Q: The target is large ribosomal subunit protein uL23 from Ruegeria pomeroyi: MSAKAQHYDVIRKPIITEKSTMASENGAVVFEVSIDSNKPQIKEAVESLFGVKVKAVNTTITKGKVKRFRGQLGKRKDVKKAYVTLEEGNTIDVSTGL

The starting minibinder is: DDELVRIITEAIEDFERKRASRRILRRAREIRRKLREARYDPEKRMEYRREMYIAMGAGIQALARRRMRRRARAARGEPPTEDDADDHQ

Where do they meet?

A: Binder helix 3 runs from target Y8, across a nonpolar patch including P14, I16 and F50, to the acidic E18 and E25. Binder helix 1 rests against target K13 and I16. All structures and binding effects here are computed and would need testing by experiment.

Q: What does A11->E do in binder helix 1?

A: Predicted binding is weaker, so the starting sequence remains the working design. Binder A11 grazes target I16, and a charge may be unwelcome beside that nonpolar side chain. The mutant cannot be placed reliably, so this explanation is tentative.

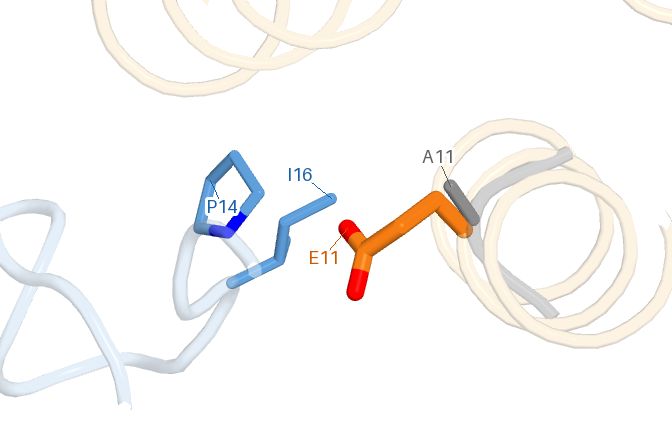
A11->E overlaid on the earlier pose near target P14 and I16, with the old side chain gray, the new one orange and target residues blue. Dashes in these pictures mark polar contacts in a single prediction; the text follows the consensus of the predictions, so the two can differ.

Q: What about E10->Q in helix 1 with M68->L in helix 3?

A: The mutant is about level by the score, and neither mutation is kept. Binder position 10 loses a faint contact with target K13, and binder L68 only brushes target E25, where methionine lies against it. Binder K18 gains a salt bridge to target E18, without a net benefit.

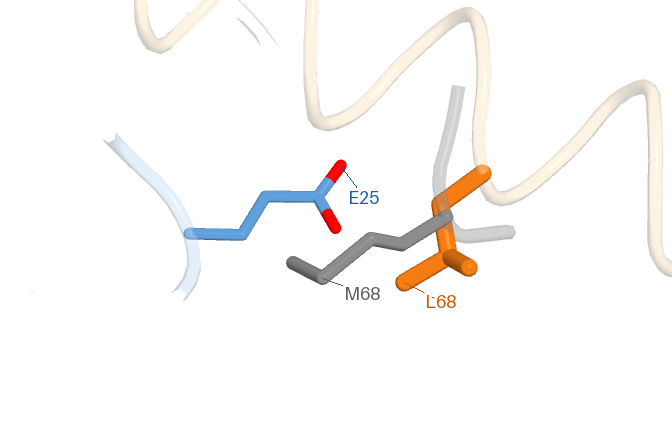
M68->L beside target E25.

Q: And I7->D in helix 1?

A: It is inferior by the score and is dropped. Binder I7 rests against target K13, whose long hydrocarbon stem probably suits isoleucine better than a short, charged aspartate. The mutant's position is too uncertain to show its contacts.

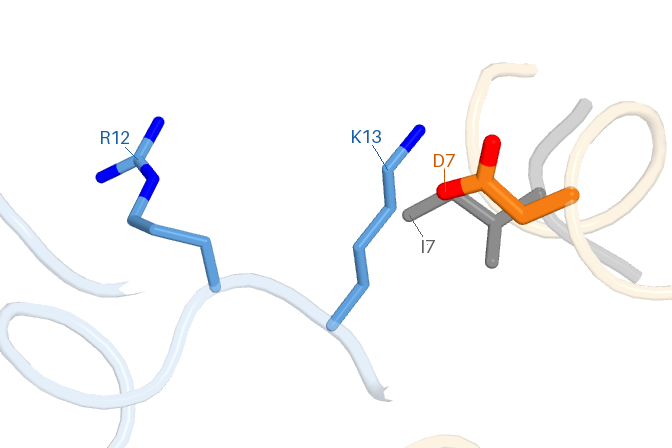
I7->D near target R12 and K13.

Q: How does D14->F in helix 1 fare with Y40->N in a loop?

A: Predicted binding is much stronger, and this becomes the working design. Binder D14 hardly reaches target I16, whereas F14 lies across I16, T17 and E18. Binder A11 gains contact with target I16, binder I60 meets target T21, and binder K18 pairs with target E18, although binder Y53 loses a hydrogen bond and A64 leaves target T21.

Position 40 has no lasting contact either way. The likely cause is therefore the ring covering nonpolar surface while removing an acid near target E18, but the mutations are not tested separately.

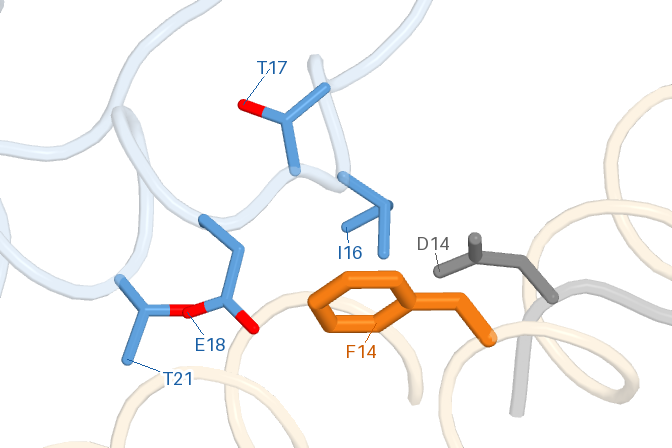
D14->F with target I16, T17, E18 and T21.

Q: What happens with M46->N and I60->L, both in helix 3?

A: Predicted binding is weaker, so both are discarded. Binder M46 sits against target A5 and Y8, while the shorter, polar asparagine only skims Y8. Binder L60 retains target I16 and T21 and adds S20. Lost methionine packing is a plausible cause, though leucine may contribute.

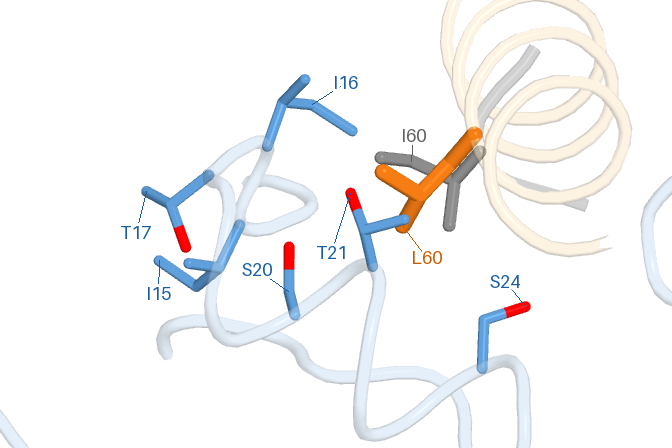
I60->L among target I16, S20, T21 and their neighbors.

Q: And Q61->L with R67->F, in the same helix?

A: This mutant is far inferior by the score and is not kept. Binder Q61 touches the target only lightly, while L61 settles against target V29, F50 and L86 in a shifted pose. Binder F67 stays against target E25 but cannot form arginine's salt bridge. Binder I7, A11 and F14 lose target K13, I16 and T17, respectively. The new nonpolar contacts apparently fail to repay those losses.

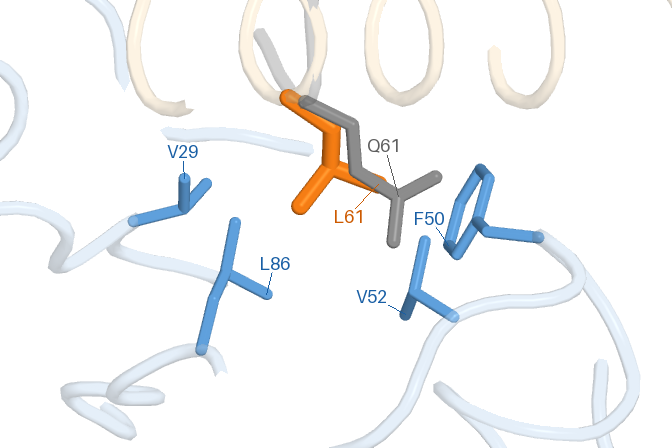
Q61->L near target V29, F50, V52 and L86, with the old binder overlaid on the new pose.

Q: What does E13->R do in helix 1?

A: Predicted binding is essentially unchanged, and the working design keeps E13. Neither side chain holds a contact with the target, which probably explains why reversing the charge matters little.

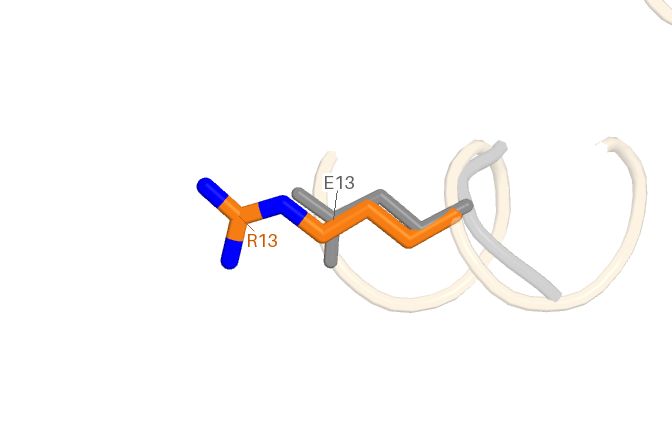
E13->R, with no target residue close enough to draw.

Q: What about I60->T in helix 3?

A: It is roughly equal by the score, so I60 stays. Threonine keeps target T21 but loses I16. Elsewhere some packing is lost, and binder Y53 regains a hydrogen bond to the backbone of target I11. Contact between binder position 60 and target I16 seems dispensable.

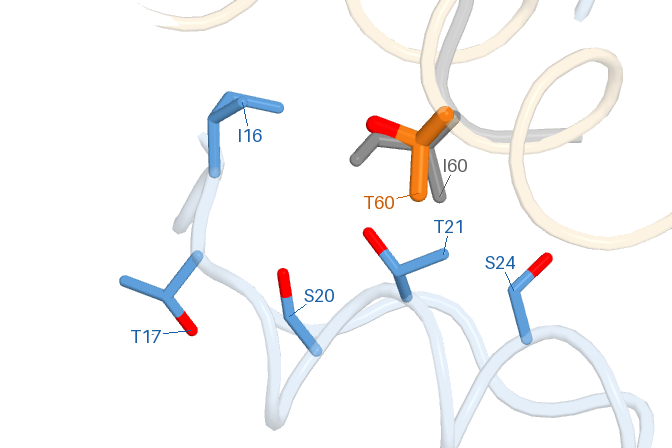
I60->T near target I16, T17, S20, T21 and S24.

Q: And G57->I in helix 3?

A: This mutant is superior by the score and becomes the working design. Glycine makes no consistent contact, whereas binder I57 reaches target P14, V29, F31 and I92. Filling that hydrophobic hollow probably outweighs binder I54 losing touch with target I92.

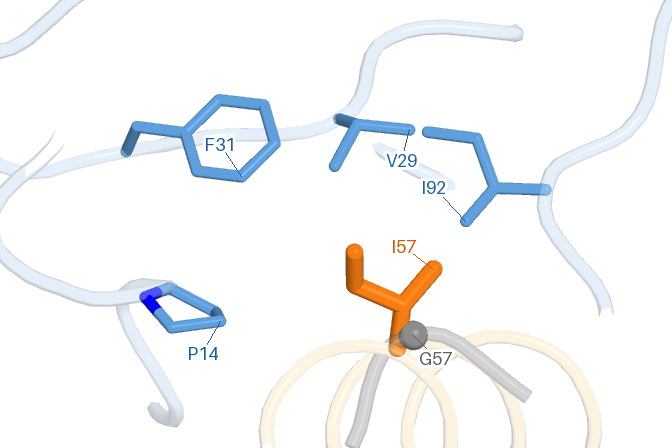
G57->I with target P14, V29, F31 and I92.

Q: How does R71->K fare, farther along that helix?

A: Predicted binding is about the same, and R71 is retained. Both side chains form a salt bridge with target E25, suggesting that either positive group serves.

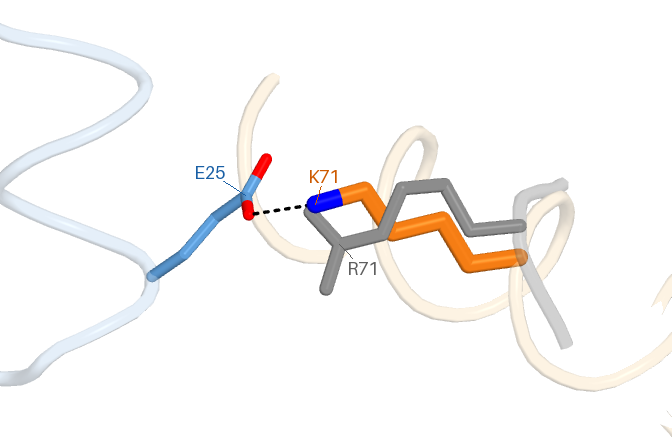
R71->K beside target E25.

Q: What about F14->G with F15->M in helix 1?

A: Predicted binding is weaker, so both phenylalanines stay. Binder G14 gives up target I16, T17 and E18, and binder M15 fails to maintain the contact F15 has with target I16. This fits a role for aromatic cover here, and glycine may also loosen the helix, but the two effects cannot be separated.

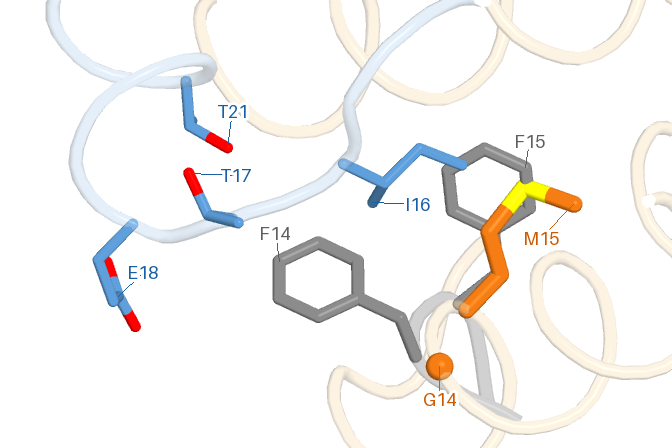
F14->G and F15->M near target I16, T17, E18 and T21.

Q: And K18->R in helix 1 with Y53->W in helix 3?

A: The pair is inferior by the score and is set aside. Binder R18 preserves the salt bridge to target E18. Binder W53, like tyrosine, touches target Y8, R12, K13, P14 and F50, but lacks the hydrogen bond to the R12 backbone. Binder R49 loses its bond to that backbone too. The larger ring may disturb this polar arrangement, though it is not tested alone.

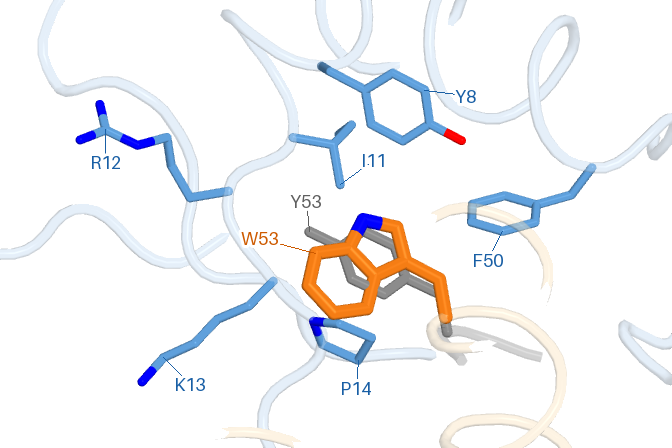
Y53->W among target Y8, I11, R12, K13, P14 and F50.

Q: What comes of F14->W in helix 1 with R49->Y in helix 3?

A: Predicted binding is much weaker, and the working design stands. Binder W14 meets the same target residues as phenylalanine. Binder Y49 keeps target Y8 but loses arginine's hydrogen bond to the target R12 backbone, and binder Y53, I60 and A64 each shed some packing, although Y53 gains contact with target I11. The missing bond, the bulkier ring at 14, or both could be responsible.

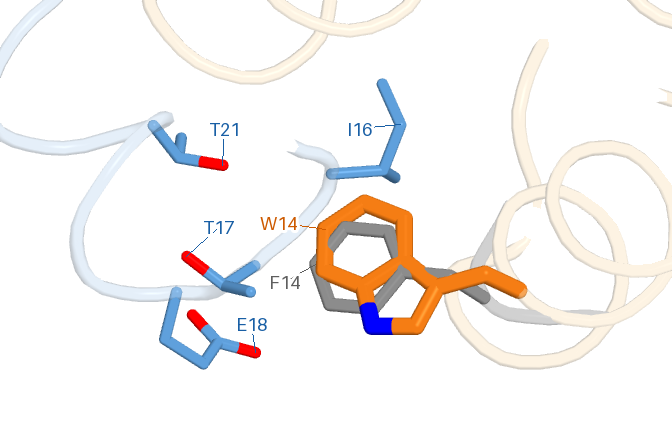
F14->W with target I16, T17, E18 and T21.

Q: What does M68->K do in helix 3?

A: Predicted binding hardly changes, and M68 stays. Lysine lies against target E25 as methionine does, with no salt bridge despite the opposite charges.

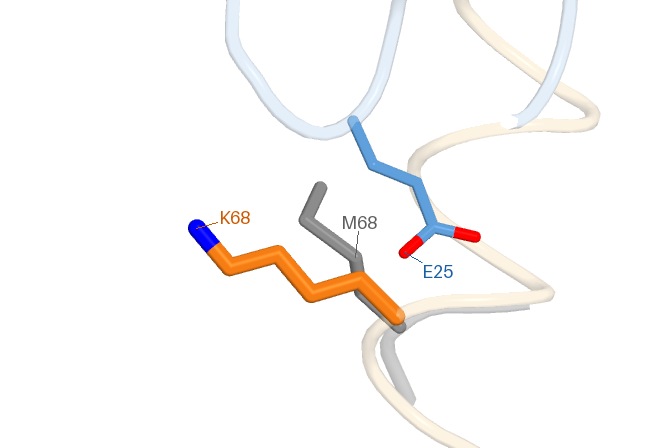
M68->K beside target E25.

Q: And M68->G?

A: It too is level by the score and is not adopted. Side-chain packing on target E25 gives way to a hydrogen bond from the binder backbone. Together with the leucine and lysine mutants, this suggests that the side chain at 68 matters little.

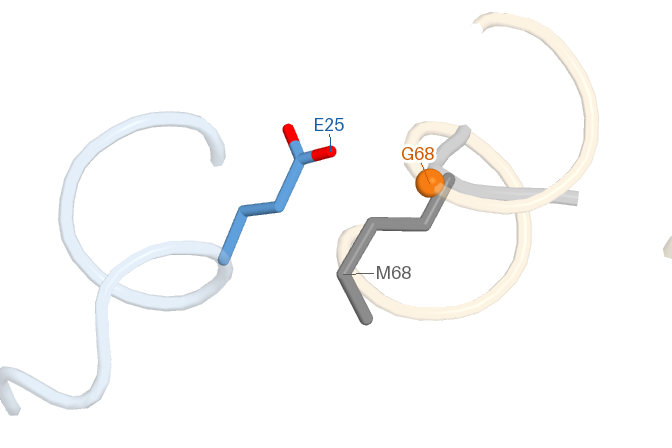
M68->G beside target E25.

Q: What about R49->K with I60->F in helix 3?

A: By the score the mutant is far inferior, so neither mutation is carried forward. Binder K49 keeps target Y8 but loses the hydrogen bond to the target R12 backbone. Binder F60 adds target S20 and S24 to I16 and T21, and binder I54 regains target I92, while binder F15 and M46 come away from target I16 and K4, respectively. Positive charge alone may not suffice at 49, and the ring at 60 may crowd its neighbors, but neither mutation is tested alone.

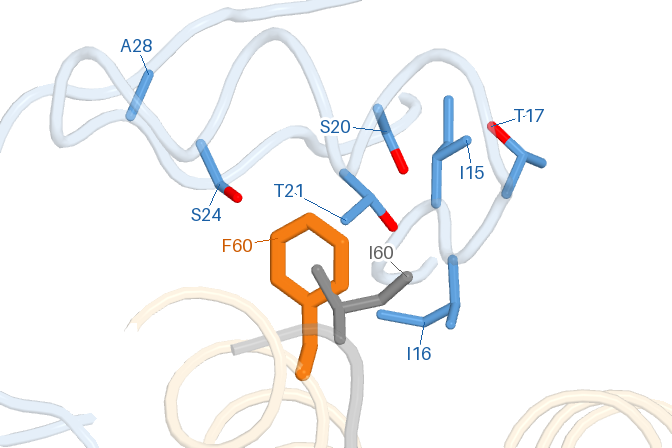
I60->F among target I16, S20, T21, S24 and their neighbors.

Q: How does A64->D fare in helix 3?

A: Predicted binding is weaker, so alanine stays. Both residues sit against target S24 and E25, but aspartate puts a negative charge beside E25, making repulsion the likely cause. Binder F14 also loses target E18, and binder F15 loses target I16.

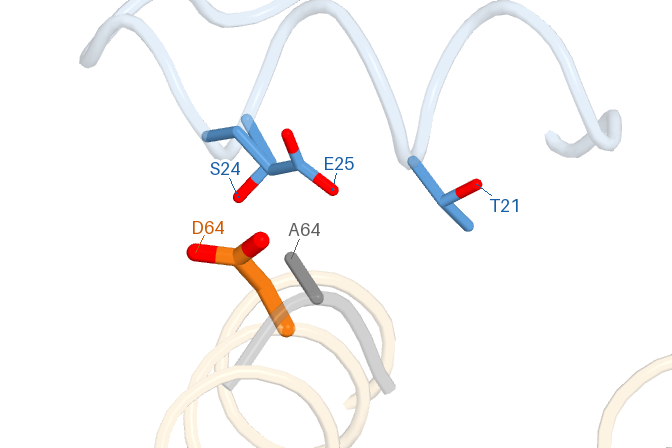
A64->D near target T21, S24 and E25.

Q: Which design is best overall?

A: The one carrying D14->F, Y40->N and G57->I, with a confidently modelled interface and much stronger predicted binding than the start: DDELVRIITEAIEFFERKRASRRILRRAREIRRKLREARNDPEKRMEYRREMYIAMIAGIQALARRRMRRRARAARGEPPTEDDADDHQ

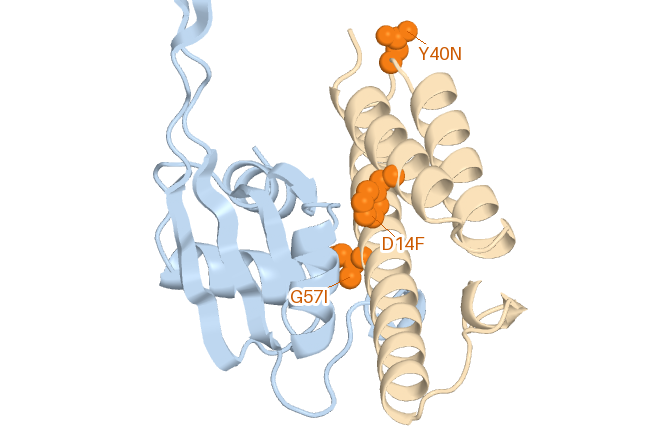
The final complex, with the target pale blue, the binder pale orange and side chains that differ from the start as orange spheres.

Q: What does this target want from a binder?

A: The predictions favor a hydrophobic center, with binder I57 filling the hollow at target P14, V29, F31 and I92, and binder F14 and F15 covering target I16. They favor binder R49 and Y53 bonding to the target R12 backbone, with binder M46 packed nearby, although the evidence for these and the phenylalanines comes from paired mutations. Positive side chains at binder 18, 67 and 71 complement target E18 and E25.

The predictions disfavor acids at binder 7, 11 and 64 and, less certainly, bulkier rings at 14, 53 and 60. Binder positions 13 and 68 tolerate the changes tried.